# Reading a minibinder's interface with Fimbriae Z

The surface this binder covers on the Fimbriae Z protein of Salmonella typhimurium is an exposed strand edge, lined with aromatic side chains and flanked by helices. The 66-residue minibinder pairs its second strand with that edge, while its first strand and its first and third helices meet the surface around it.

Target sequence: MKPASVIIMDEHPIVRMSIEVLLGKNSNIQVVLKTDDSRTAIEYLRTYPVDLVILDIELPGTDGFTLLKRIKSIQEHTRILFLSSKSEAFYAGRAIRAGANGFVSKRKDLNDIYNAVKMILSGYSFFPSETLNFISNTRTPKGGHHDMPLSNREVTVLRYLANGMSNKEIAEQLLLSNKTISAHKANIFSKLGLHSIVELIDYAKSHELL

Starting binder: DPVIDLLREQLRRLMRRAGVSDAEFARLVQVVPYDDDSFVIMPRNPKDFDEFARAMEKFAAWLDSQ

The predicted pose of the binder on its target:
Amino acid sequence: MKPASVIIMDEHPIVRMSIEVLLGKNSNIQVVLKTDDSRTAIEYLRTYPVDLVILDIELPGTDGFTLLKRIKSIQEHTRILFLSSKSEAFYAGRAIRAGANGFVSKRKDLNDIYNAVKMILSGYSFFPSETLNFISNTRTPKGGHHDMPLSNREVTVLRYLANGMSNKEIAEQLLLSNKTISAHKANIFSKLGLHSIVELIDYAKSHELL
Amino acid sequence: DPVIDLLREQLRRLMRRAGVSDAEFARLVQVVPYDDDSFVIMPRNPKDFDEFARAMEKFAAWLDSQ
Repeated sequence: MKPASVIIMDEHPIVRMSIEVLLGKNSNIQVVLKTDDSRTAIEYLRTYPVDLVILDIELPGTDGFTLLKRIKSIQEHTRILFLSSKSEAFYAGRAIRAGANGFVSKRKDLNDIYNAVKMILSGYSFFPSETLNFISNTRTPKGGHHDMPLSNREVTVLRYLANGMSNKEIAEQLLLSNKTISAHKANIFSKLGLHSIVELIDYAKSHELL
Repeated sequence: DPVIDLLREQLRRLMRRAGVSDAEFARLVQVVPYDDDSFVIMPRNPKDFDEFARAMEKFAAWLDSQ
């Protein structure tokens, strides 16, 4: 039986190395690529079958949810485990809706990450307890037309705005036009019922997006 | 465990909306605690893995359409 092939995508070399070493203890698992570059991962997926991608949801220069969709379009059966140092409550429901097979906080012990990988490779799903609560709430209006769920791209733009990035800086970071960023910004304000950048920053802080 | 019972009930209701009957759910799907903060969705019986996988695919497709 051929070992399960795994890609590790994270911006931090120490995270990539730690996970690779941990997974390498199991002869049924082979890390075939570790990278911080989505282009490199996509090129590999176009050439070789991959059983699992471990994906940092906050990978710089890319939207983790957009990358998940791209991976699935190339290899439908490839499983996705998101890792995140940010809010589980905010991202876990979005991860399951996007078709991820699991979501694990980077704050968990390495053994917990290893166990999640084994479970997902067995075809199971692994999620934080609050995941299902978030799904239930995102489909029901809470206070009128201004309380709509953000798209995953809009969440990324919101985080950059709350960190003080300009429209131009965000456009360069995401390889989008300034017009596209302005449209995302307008949609964020409309969907959340916000009227100022101060309110946006307060929203981001209260939802642990920073 | 009341927390796991709540999670199982929540998942059941969502999967019913996705087209997985209560009978299918009861037969195929198990919700198991991993620790205080995490849970696992797994087949109730390993023999039924293919049916479980199809039920989870139905659920995932429904989630994507929402």

Every structure and outcome here comes from computation, with nothing measured at the bench. Each variant carries one binder mutation and is compared with the parent sequence, the best design up to that point.

## The second strand and the first helix

M42E puts a glutamate on the binder's second strand, where methionine rests against the target's Y124. The variant ranks worse and is set aside. It has no reliably predicted pose, but a charged carboxylate is probably a poor substitute for a greasy side chain beside an aromatic ring.

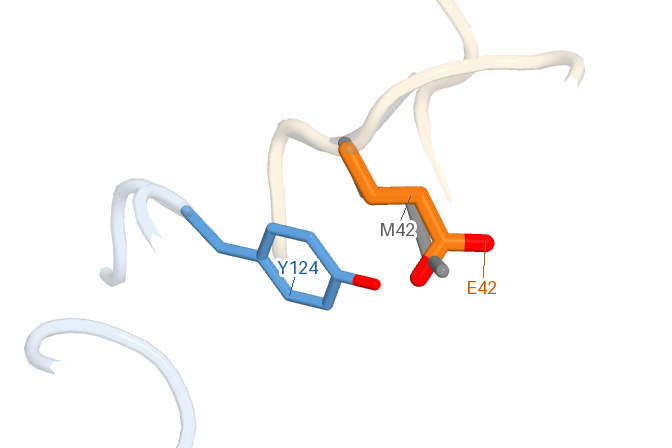
M42E beside the target's Y124, with the old side chain in gray, the new one in orange and the target residue in blue. In every panel, a dashed line is a polar contact in that particular model; the discussion ignores those that don't recur across predictions.

On the first helix, Q10M replaces a glutamine that touches the target's L132 and hydrogen-bonds to its N133. This variant is inferior by the score, and its placement on the target is uncertain. Methionine has a similar reach but no amide, so the loss of polar character may be the cost.

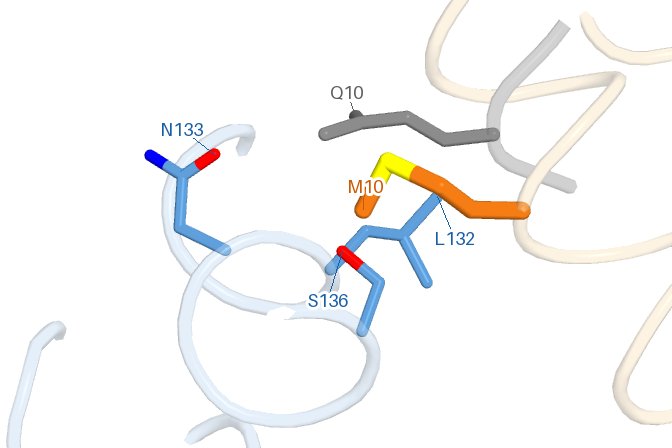
Q10M with the target's L132, N133 and S136.

Q10F exchanges the same glutamine, with its contacts to the target's L132 and N133, for an aromatic ring. The modelled interface deteriorates sharply, and the parent sequence stays. No trustworthy pose emerges here either. Both hydrophobic replacements fall short, which suggests a preference for a polar residue, and the rigid bulk of phenylalanine may add to the penalty.

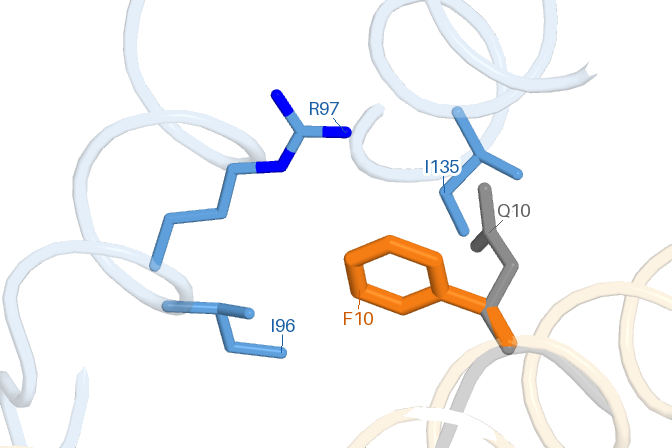
Q10F with the target's I96, R97 and I135, the old binder superimposed on the new pose.

## Around the loop between the strands

The binder's S38 hydrogen-bonds to the target's K108 and lies against its F126, and S38T adds a methyl group there. The ranking hardly moves, so serine stays. Threonine keeps the F126 contact and trades the K108 bond for a backbone hydrogen bond to the target's S129. The binder's R13, L14 and R17 also reach the target's N137, yet these extra contacts bring no clear benefit.

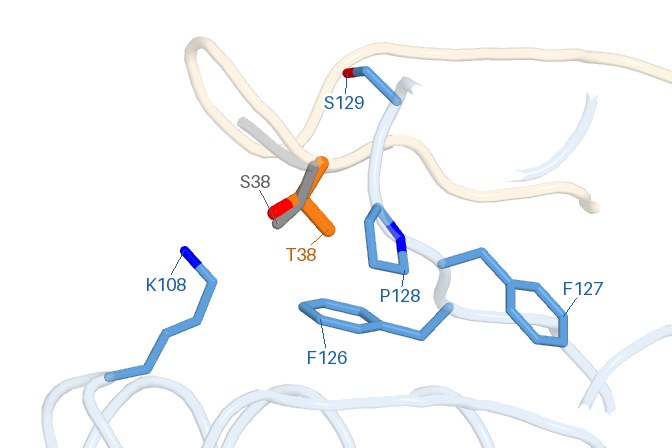
S38T among the target's K108, F126, F127, P128 and S129.

D37N removes the charge from a loop residue that makes backbone hydrogen bonds with the target's S129. It ranks slightly better and becomes the parent sequence. Asparagine keeps those bonds, while the binder's Q10, L14 and F39 gain contacts with the target's I135, F134 and T131, respectively. The binder may settle a little more snugly, though the contacts at position 37 itself do not explain the gain.

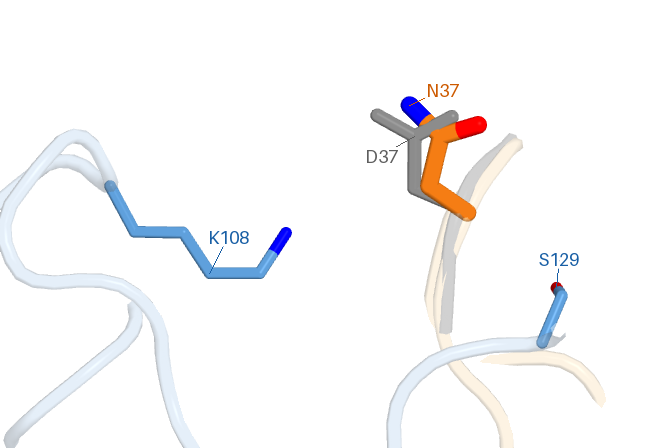
D37N near the target's K108 and S129.

## The third helix and the loop

L63M alters a third-helix leucine that sits against the target's I96 and R97. The modelled interface deteriorates, and leucine is retained. The pose is too uncertain to show new contacts, but branched leucine plausibly fits this patch better than the more flexible methionine.

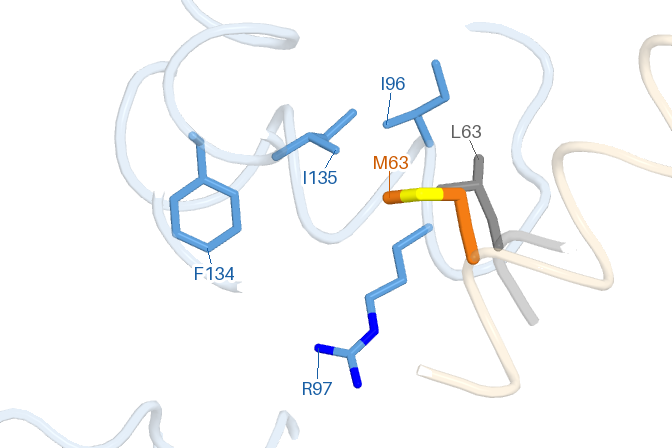
L63M with the target's I96, R97, F134 and I135.

Next door, the binder's D64 forms a salt bridge with the target's K69 in the starting model, but in the current parent it only grazes the target's R97. D64I makes it hydrophobic. The variant is far superior by the score and takes over as the parent sequence. Isoleucine lies against the target's G99. Glycine leaves the backbone exposed, and a nonpolar side chain can probably cover that spot without the cost of stripping water from a charge.

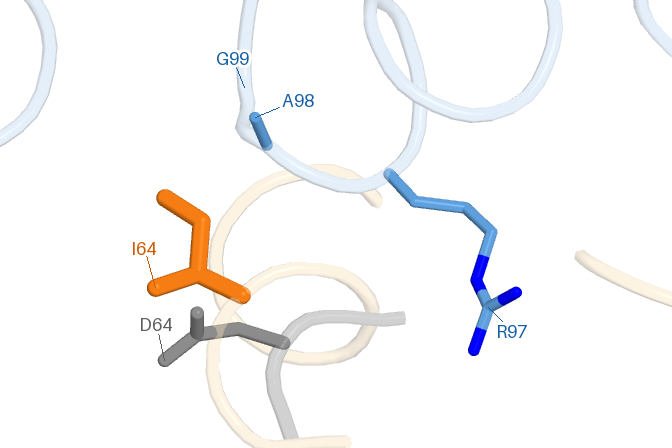
D64I beside the target's R97, A98 and G99.

N37D restores the loop's aspartate, at the position whose backbone bonds to the target's S129. The result is essentially a tie, and asparagine remains. Aspartate preserves the backbone bonds and forms a salt bridge with the target's K108, but also approaches its negatively charged E88. Attraction and repulsion may offset each other, or this side chain may simply matter little.

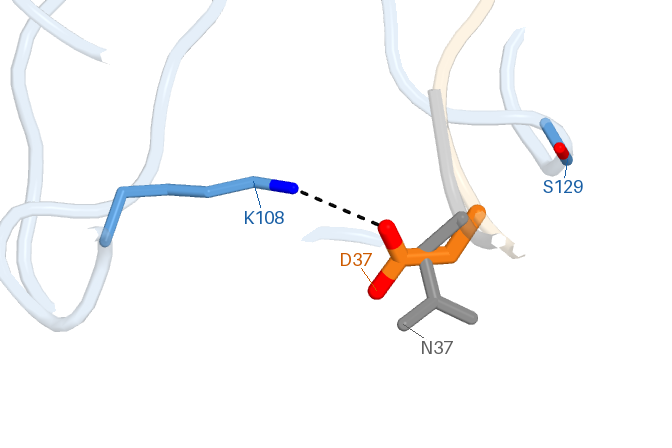
N37D with the target's K108 and S129.

## Beside the target's aromatic rings

L14D places an aspartate on the first helix, where leucine nestles against the target's F134 and I135. It ranks far worse and is dropped. The prediction offers no dependable pose. A short, charged side chain likely gives up the hydrophobic packing and finds nothing in those two residues to satisfy its charge.

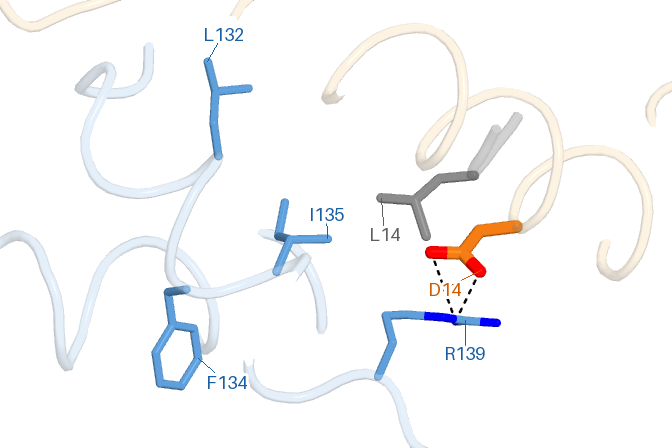
L14D with the target's L132, F134, I135 and R139.

M42R swaps the methionine on the target's Y124 for a long, positively charged side chain. By the score it is far inferior, so methionine stays. Arginine still touches Y124, but the binder's Q10 and L11 lose the target's L132, and Q10 also loses its I135. A few contacts gained elsewhere do not compensate. Since glutamate also ranks worse here, the position seems to favor a neutral, hydrophobic residue over either charge.

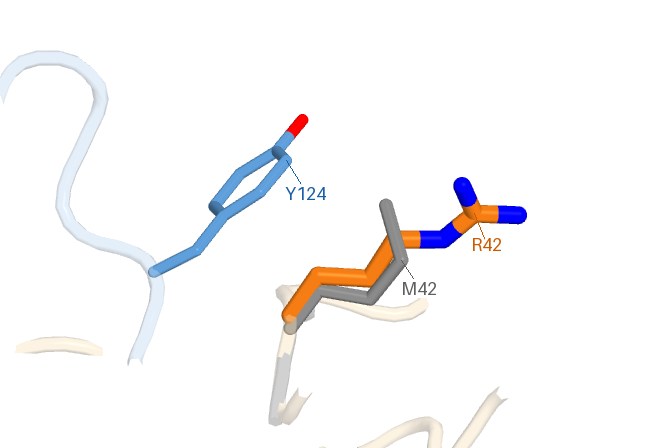
M42R next to the target's Y124.

## The middle of the third helix

E57H introduces a histidine where the binder's glutamate just brushes the target's H77. The variant ranks level with the parent sequence and is not kept. Histidine both touches and hydrogen-bonds to the target's E76, but a polar contact at the rim may be worth little when water can do the same job.

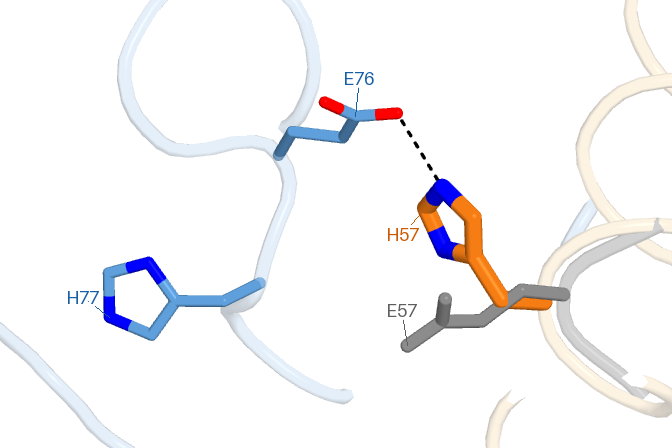
E57H with the target's E76 and H77.

A60R lengthens an alanine that has no consistent contact with the target. The modelled interface improves, and the mutation joins D37N and D64I in the parent sequence. Arginine makes only glancing contact with the target's G99, A100, N101 and S125. Its long side chain may reach polar groups that alanine cannot, although such light contacts leave the reason uncertain.

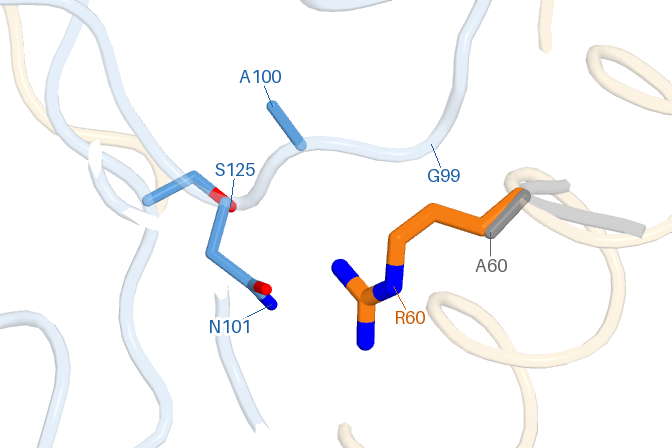
A60R near the target's G99, A100, N101 and S125.

## Along the target's strand edge

With R60 in place, N37D again changes the loop residue that bonds to the target's S129. There is no appreciable difference by the score, and the parent keeps asparagine. The backbone bonds persist, this time without a salt bridge. All the comparisons at this position suggest that its backbone matters more than the choice between amide and acid.

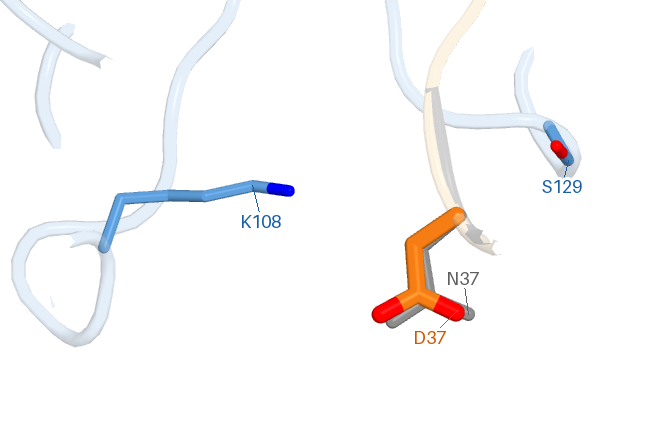
N37D alongside the target's K108 and S129.

V40L enlarges a second-strand valine that contacts the target's M119, Y124 and F126. It ranks about the same, leaving valine in place. Leucine keeps M119 and F126 but loses Y124, and the binder's Y34 no longer touches M119. The site appears to tolerate a larger hydrophobic residue without rewarding it.

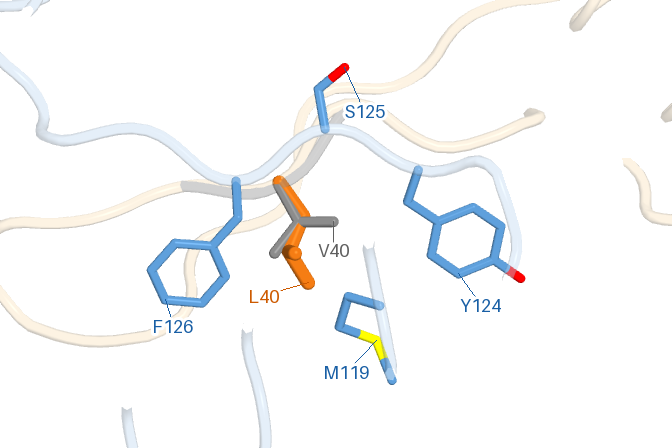
V40L among the target's M119, Y124, S125 and F126.

## The interface as a whole

The best design carries D37N, A60R and D64I, and it ranks far better than the start, with a confidently predicted interface.

Final binder: DPVIDLLREQLRRLMRRAGVSDAEFARLVQVVPYDDNSFVIMPRNPKDFDEFARAMEKFRAWLISQ

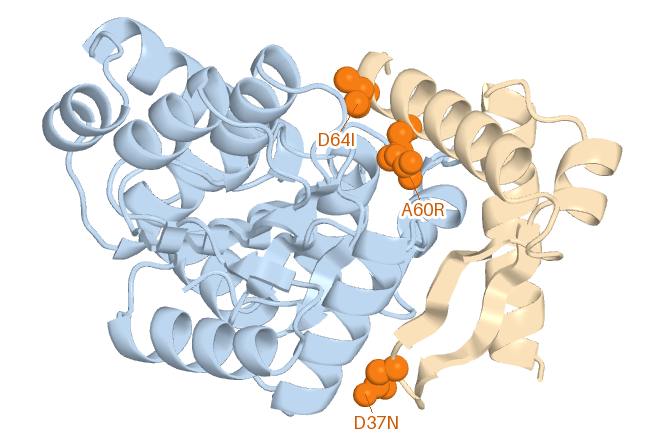
The final complex, with the target in pale blue, the binder in pale orange and the side chains that differ from the start as orange spheres.

The predictions favor a binder that pairs with the target's exposed strand, through backbone hydrogen bonds from binder positions 37, 39 and 41 to the target's S129, F127 and S125. Hydrophobic side chains reinforce that pairing, with phenylalanine at 39, valine or leucine at 40, and methionine at 42 against the target's Y124. The binder's Y34 adds hydrogen bonds to the target's D112 and N115, although neither it nor F39 is varied here.

On the binder's helices, the models favor leucine at 14 against the target's F134 and I135, leucine at 63 against its I96 and R97, isoleucine at 64 over its A98 and G99, and the long reach of arginine at 60. Glutamine is preferred at 10, though its hydrogen bond to the target's N133 is absent from the final model. Binder positions 37, 38 and 57 tolerate the alternatives tried. The predicted liabilities are methionine or phenylalanine at 10, methionine at 63, and charge on the nonpolar contacts at 14, 42 and 64.